What a nanobody needs to hold the toxin YoeB: substitutions tried in turn

The target is the endoribonuclease YoeB from Lachnospiraceae.

Target sequence: MRNLMWQSDAWQEYLEFQSNKTMLKRINLLLKDVMRNGYDASYGKVELLKGDFTGYASIRIDQKNRIIFEADESMVVVIQCGNHYKDH

Starting nanobody, numbered sequentially along the chain: QVQLQESGGGLVQAGGSLRLSCAASGTVYGSSVMGWYRQAPGKERELVASIVGDVSPKYADSVKGRFTISRDNAKNTVYLQMNSLKPEDTAVYYCAVANLDFGTDVTSTTYWGQGTQVTVSS

Structure prediction before any mutation:
């Protein structure tokens, strides 16, 4: 199982879900799957990103919310956990 | 819209150092990629370094160990510390910011600065 690192804004987004237990459970299941399987995670729809984001992937939490991450053999780095359009 | 202002370029002797800065205004997210590209005369623009948020810097092989990218998210400012400069590093250096767009597909939009000249003399 890979270690998990958070970009600081992504960590703040994650904390905002603490009062939504259904969503928090979903996010934690997706993160656990990504920590085990990296880009091969299958619980959500993993989409590999292109261009300036090559090496990053997107996985859906729901219709509006995504986890954006990169992974190698030892580490998952989360750069977004939530709705891109509600960030600052 | 994102507007970018580079600074810190100039003339320097081989082996010297420069620090580039780029301040971004407008819509920049924690998930945005900020970075530096360079273009030497007669060559294509190439990635030098990029960083997402405050983690995971990436470097072109030609600059690894010599250049360091960093980002101050509170100021929306990205820096490039360039050490052990070589004449081959002579180029116009461009700041860039890329934002994700979540439509049918995930795509990105890249915004560019006007560039700052770095000249490394022998």
């Amino acid at each position: 199982m890979r270690n998990l690192m958070w970009q600081s804004d992504a960590w703040q987004e994650y904390l905002e879900f603490q009062s939504n237990k259904t969503m928090l459970k979903r996010i934690n299941l997706l993160l656990k799957d990504v920590m085990r399987n990296g880009y091969d995670a299958s619980y959500g729809k993993v989409e590999l990103l292109k261009g300036d984001f090559t090496g990053y992937a997107s996985i859906r939490i729901d219709q509006k919310n995504r986890i954006i991450f990169e992974a190698d053999e030892s580490m998952v780095v989360v750069i977004q956990c939530g709705n891109h359009y509600k960030d600052h | 819209q994102v507007q970018l202002q580079e600074s810190g370029g100039g003339l320097v002797q081989a082996g010297g150092s420069l620090r580039l800065s780029c301040a971004a205004s407008g819509t920049v997210y924690g998930s945005s990629v900020m970075g530096w590209y360079r273009q030497a005369p007669g060559k294509e623009r190439e990635l030098v370094a990029s960083i997402v948020g405050d983690v995971s810097p990436k470097y072109a092989d030609s600059v690894k160990g010599r250049f360091t990218i960093s980002r101050d998210n509170a100021k929306n400012t990205v820096y490039l510390q360039m050490n052990s400069l070589k004449p081959e590093d002579t180029a116009v250096y461009y700041c860039a910011v890329a934002n994700l767009d979540f439509g049918t597909d995930v795509t990105s939009t890249t915004y560019w600065g006007q560039g700052t000249q770095v000249t490394v003399s022998s």

Everything here is computed, not measured: the structures are modelled, and each verdict reflects how well a structure-prediction model rates the interface, with no laboratory test behind it.

Trial 1. A98 sits in CDR3 of the binder, its small side chain against target D52. What happens with A98S, which adds a hydroxyl group?
Result: a predicted gain, and S98 joins the current lead. S98 hydrogen-bonds to target D52 and also packs against F53. A small polar side chain probably suits the acidic D52 better than a plain methyl group.

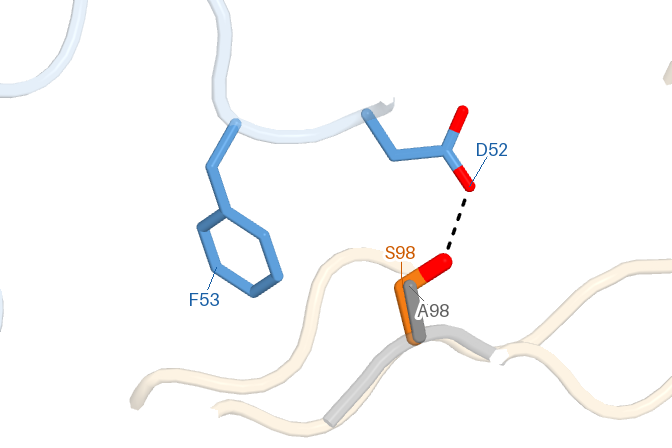
Close-up of A98S with target D52 and F53; the old side chain is gray, the new one orange and the target's residues blue. Each close-up shows one of several predicted models, with close polar atoms joined by dashes; the text goes by what most predictions agree on, which may be fewer bonds.

Trial 2. In CDR1, Y29 lies on target H84 and hydrogen-bonds to H88. In CDR2, S56 hydrogen-bonds to target E70. How does the pair Y29F + S56Y fare?
Result: it ranks worse than the current lead, which stays. F29 still lies on H84 but, without a hydroxyl, no longer bonds to H88. Y56 keeps its bond to E70 and adds contact with V77. The lost H88 bond may explain the drop, though the pair can't be separated.

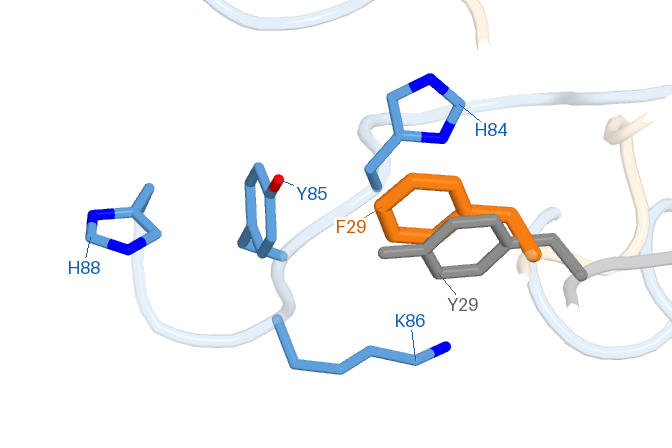
Close-up of Y29F with target H84, Y85, K86 and H88.

Trial 3. Two CDR3 positions change: S98, bonded to target D52, and F102, whose ring rests among target R66, I68, Q80 and Y85. Does S98N + F102I bind as well?
Result: the pair is much less likely to bind, by the model, and is dropped. The model finds no reliable placement, so there are no new contacts to read. Isoleucine lacks the flat aromatic ring of phenylalanine, which may matter here, but S98N could equally be at fault.

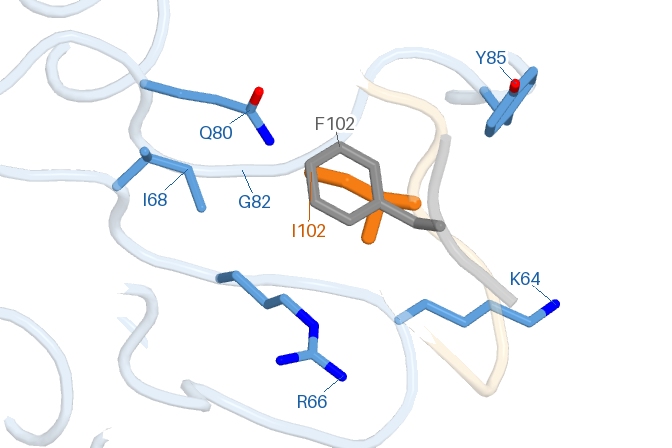
Close-up of F102I with target K64, R66, I68, Q80, G82 and Y85.

Trial 4. Both substitutions are in CDR1. G30 makes only slight contact with target Q7, D9 and I79, while V33 lies against F53. What does G30S + V33K do?
Result: the pair is predicted to strengthen binding, and both residues are carried forward. The K33 side chain hydrogen-bonds to the backbone of target D52 and packs on D52 and F53. S30 packs on D9, and its backbone bonds to Q7. Lysine's positive charge beside the negative D52 is a likely help, though S30 may share the credit.

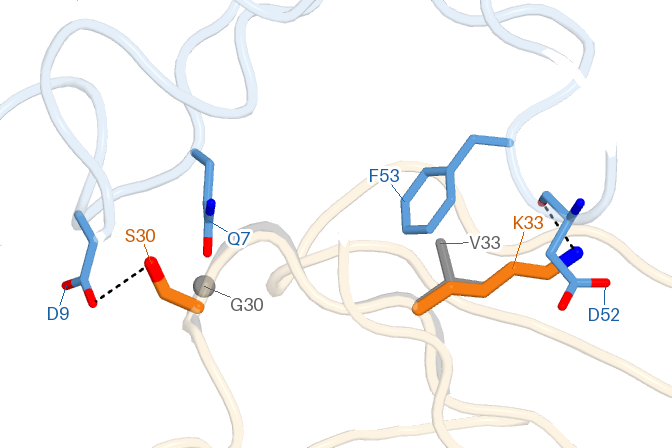
Close-up of G30S and V33K with target Q7, D9, D52 and F53.

Trial 5. Y29 in CDR1 lies on target H84 and Y85, and K58 in CDR2 forms a salt bridge with E70. Can the smaller, uncharged pair Y29S + K58N replace them?
Result: a predicted loss, so the current lead stands. S29 scarcely reaches H84, and N58 has no lasting contact with the target. The design gives up an aromatic contact and a charge pair together, and either could account for the drop.

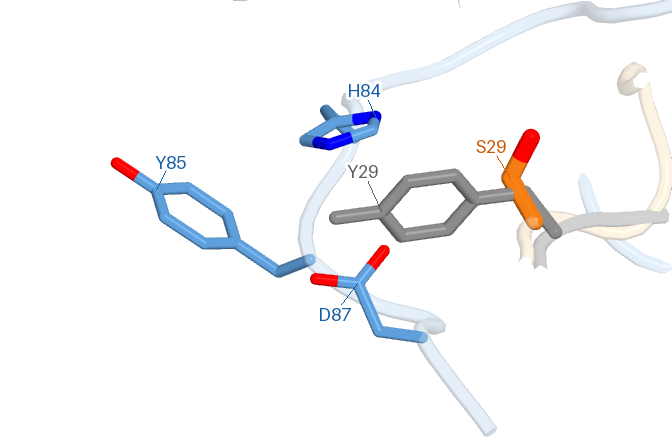
Close-up of Y29S with target H84, Y85 and D87.

Trial 6. S32 in CDR1 grazes target F53. Its neighbour K33 bonds to the backbone of D52 and packs on D52 and F53. What follows from S32V + K33E?
Result: binding is predicted to weaken severely, and the pair is rejected. No dependable pose emerges. Glutamate would put a negative charge near the negative D52, a plausible cause, although S32V is not ruled out.

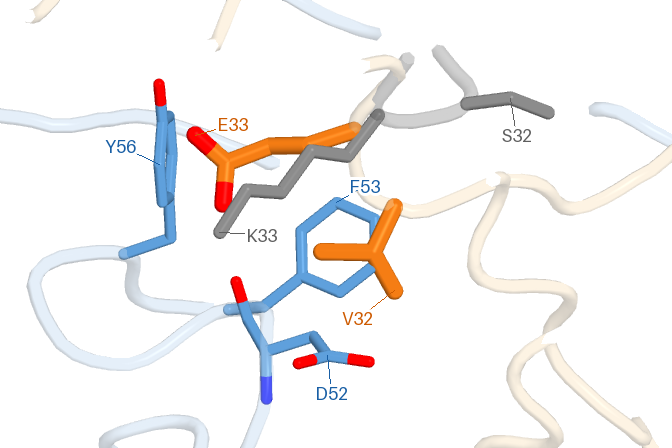
Close-up of K33E and S32V, laid onto the earlier design's pose, with target D52, F53 and Y56.

Trial 7. V106 in CDR3 packs on target E47 and L49, and its backbone hydrogen-bonds to E47. Is there room for one more carbon, as in V106I?
Result: the two rank about level, so V106 remains. I106 still packs on E47 and L49 but loses the backbone bond. Elsewhere, D101 gains a bond to target Y85, while L100 and F102 each lose a contact. Valine and isoleucine are both greasy and similar in shape, which fits a near-even outcome.

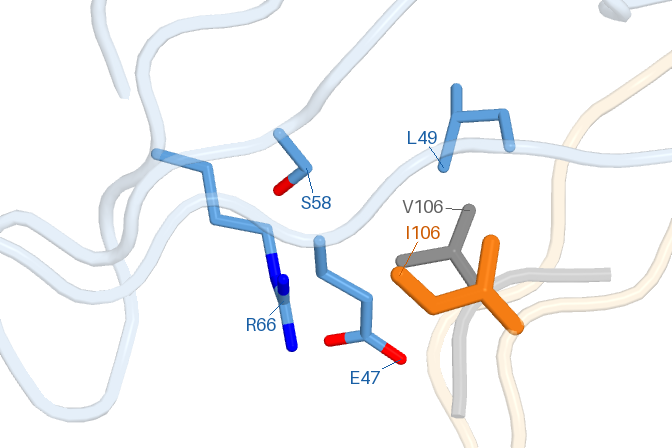
Close-up of V106I with target E47, L49, S58 and R66.

Trial 8. G53 in CDR2 just brushes target Q7, and S108 in CDR3 packs on F53. How does the bulkier pair G53T + S108I compare?
Result: it ranks far worse and is not kept. T53 now packs on Q7 and I79, and I108 stays on F53, yet nearby D54 loses its hydrogen bonds to Q7 and S8. Added bulk at position 53 may disturb its neighbours, but S108I changed too.

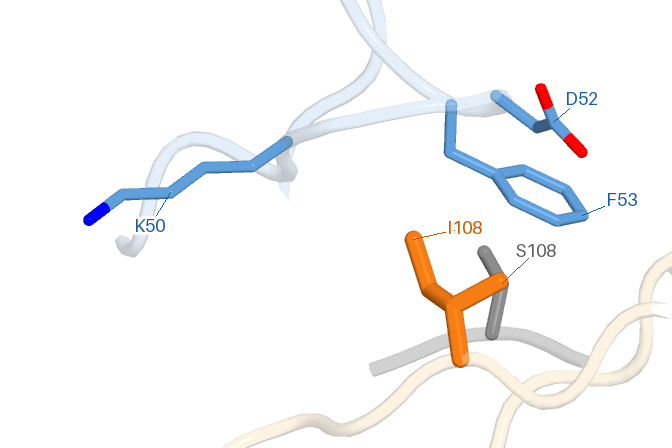
Close-up of S108I with target K50, D52 and F53.

Trial 9. S31 in CDR1 hydrogen-bonds to target Q80, and S108 again packs on F53. What if S108I is paired with S31D instead?
Result: no real change is predicted, and the current lead is retained. D31 bonds to both Q80 and H84, and I108 remains on F53, while V106 loses its contacts with E47. Aspartate keeps position 31 polar, which may be why it is tolerated. S108I is evidently not ruinous in every setting.

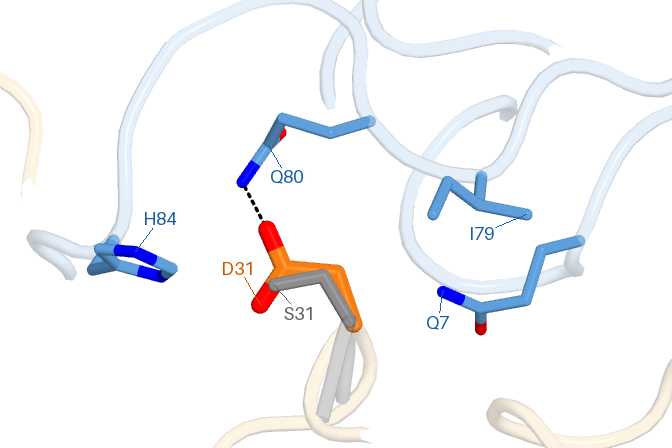
Close-up of S31D with target Q7, I79, Q80 and H84.

Trial 10. G53 still only brushes target Q7, and V106 packs on E47 and L49. Would leucine serve at both positions, as G53L + V106L?
Result: by the model, this pair is far less likely to bind, and it is discarded. No trustworthy pose is left to inspect. Leucine is much larger than glycine, so crowding at 53 is possible, but V106L can't be excluded.

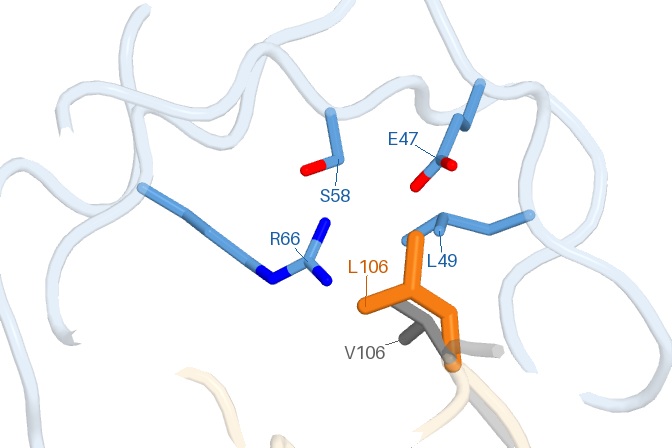
Close-up of V106L with target E47, L49, S58 and R66.

Trial 11. S31 in CDR1 bonds to target Q80, and S56 in CDR2 bonds to E70. What is the effect of S31T + S56P?
Result: a predicted gain, so T31 and P56 enter the current lead. Both old hydrogen bonds vanish: T31 makes only light contact with several residues, including Q80 and H84, and P56 packs on M5. Elsewhere, K33 forms a salt bridge with D52. These contacts don't clearly explain the gain, nor show which substitution earned it.

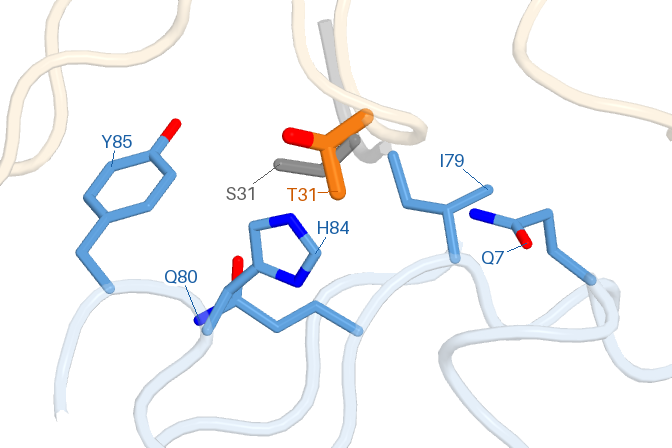
Close-up of S31T with target Q7, I79, Q80, H84 and Y85.

Trial 12. T31 now lightly touches target Q7, F53, I79, Q80 and H84. Does a larger, greasy side chain do better in T31L?
Result: it ranks far worse, and T31 stays. L31 packs on Q7 and Y85, but neighbouring S30 loses its contact with D9 and a bond to Q7, and P56 comes off M5. Leucine has no polar group to offer, unlike serine, threonine and aspartate, which all fared better here.

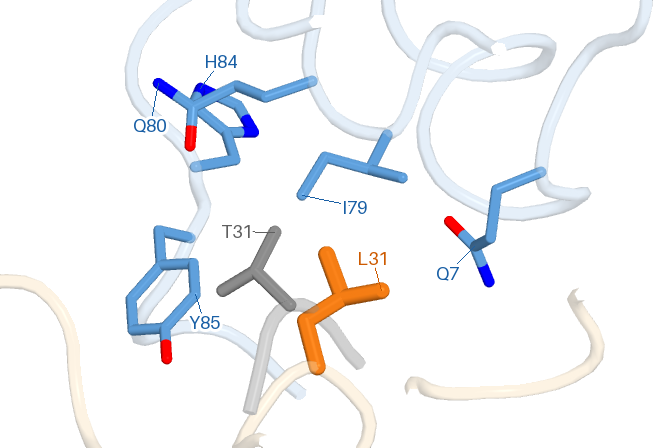
Close-up of T31L with target Q7, I79, Q80, H84 and Y85.

Trial 13. V55 in CDR2 packs on target Q7 and V77. Can proline take its place, as V55P?
Result: a large predicted loss, and V55 is kept. P55 makes only faint contact with M5 and Q7 and no longer reaches V77. Losing that greasy contact is the likeliest reason.

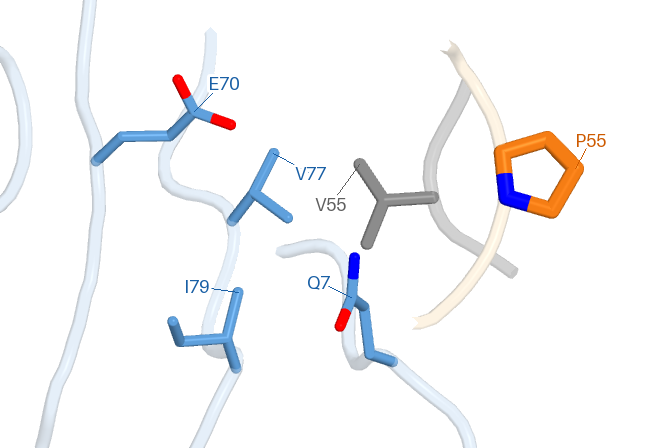
Close-up of V55P with target Q7, E70, V77 and I79.

Trial 14. S30 in CDR1 hydrogen-bonds to target Q7 and D9, and V52 in CDR2 packs on I79. What does S30A + V52Q do?
Result: predicted binding falls sharply, and neither substitution is adopted. The model offers no firm pose. Alanine cannot make the serine's side-chain bonds, and glutamine puts a polar group where valine met greasy I79; either may be to blame.

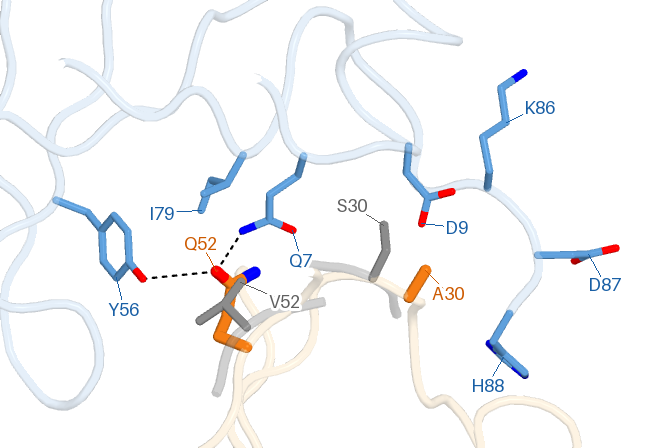
Close-up of S30A and V52Q with target Q7, D9, Y56, I79, K86, D87 and H88.

Trial 15. P56 in CDR2 packs on target M5, and S98 in CDR3 bonds to D52. How does P56Y + S98I rank?
Result: much worse than the current lead, which is unchanged. Y56 moves to E70 and V77, while I98 still packs on D52 and F53 but has lost the hydrogen bond. Isoleucine cannot make that bond, a possible cause, though P56Y may contribute.

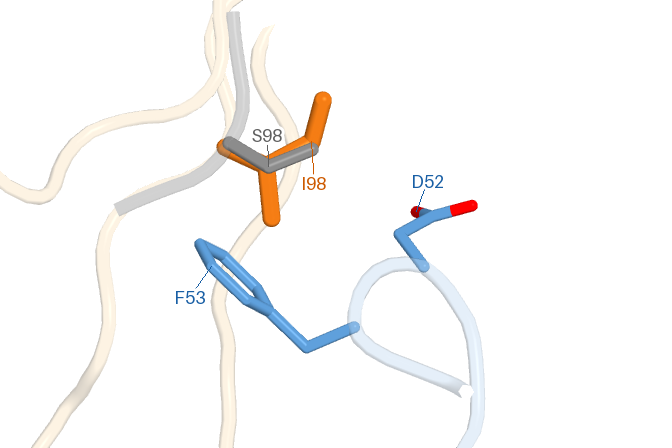
Close-up of S98I with target D52 and F53.

Trial 16. D54 in CDR2 hydrogen-bonds to the side chain and backbone of target S8, and S108 in CDR3 packs on F53. What comes of D54N + S108R?
Result: the model predicts much weaker binding, so both originals stay. No clear pose is available. Asparagine removes a negative charge and arginine adds a long, positive side chain; which one hurts is unresolved.

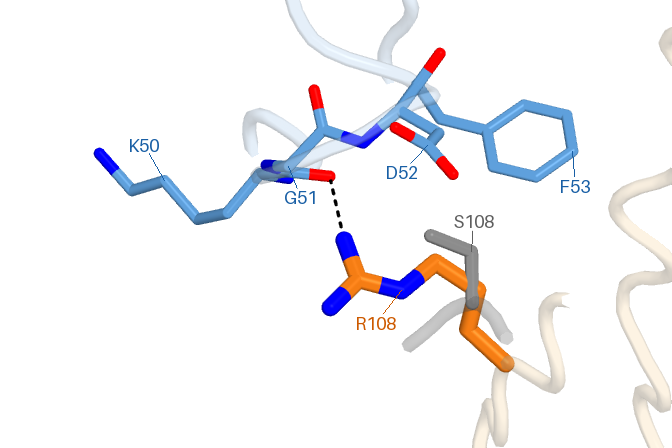
Close-up of S108R with target K50, G51, D52 and F53.

Trial 17. D105 in CDR3 lies near target E47, which is also negative. Does the longer acid in D105E matter?
Result: hardly at all, by the model, and D105 stays. E105 is still a like charge close to E47, so the electrostatics are essentially the same.

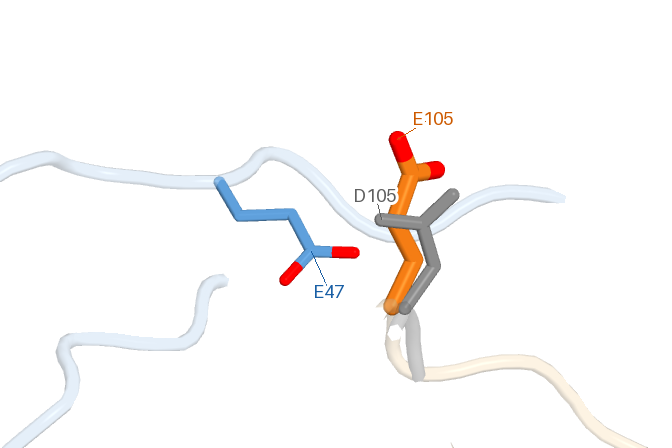
Close-up of D105E with target E47.

The best design overall is the lead set in trial 11, with A98S + G30S + V33K + S31T + S56P. It ranks far better than the start, by prediction only.

Final nanobody: QVQLQESGGGLVQAGGSLRLSCAASGTVYSTSKMGWYRQAPGKERELVASIVGDVPPKYADSVKGRFTISRDNAKNTVYLQMNSLKPEDTAVYYCAVSNLDFGTDVTSTTYWGQGTQVTVSS

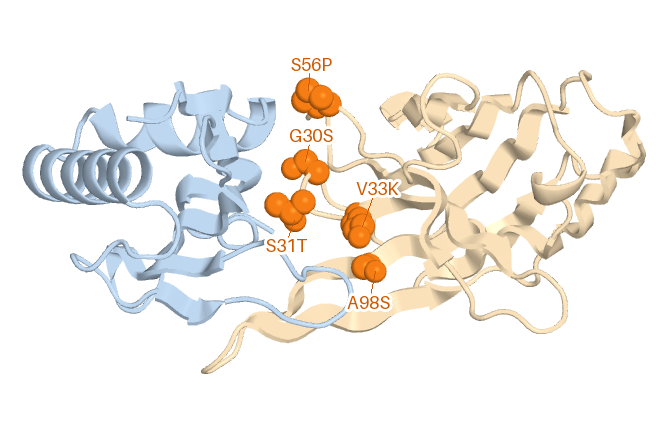
The whole final complex, with the target pale blue, the binder pale orange and the side chains that differ from the start as orange spheres.

What the predictions favor on this target begins at D52. They prefer a small polar serine at binder position 98 and a positive lysine at 33, though the lysine arrived together with S30. A negative residue at 33 looks unwise.

Around Q7, I79 and V77, the clearest lessons come from single substitutions: keep valine at 55, and keep 31 small or polar, not leucine. Glycine at 53 seems best left alone, since both larger residues failed, each in a pair. Proline at 56 came in with a gain, while tyrosine there appeared only in losing pairs.

Other positions carry more doubt, because their changes were paired. The predictions lean toward tyrosine at 29 by H84, serine at 30 by Q7 and D9, valine at 52 on I79, aspartate at 54 by S8, lysine at 58 opposite E70, and phenylalanine at 102 by R66 and Q80. Position 106 accepts valine or isoleucine, with leucine doubtful. At 108 serine is the safe choice: isoleucine gave mixed results, and arginine appeared only in a failed pair. At 105, swapping one acid for another changes little.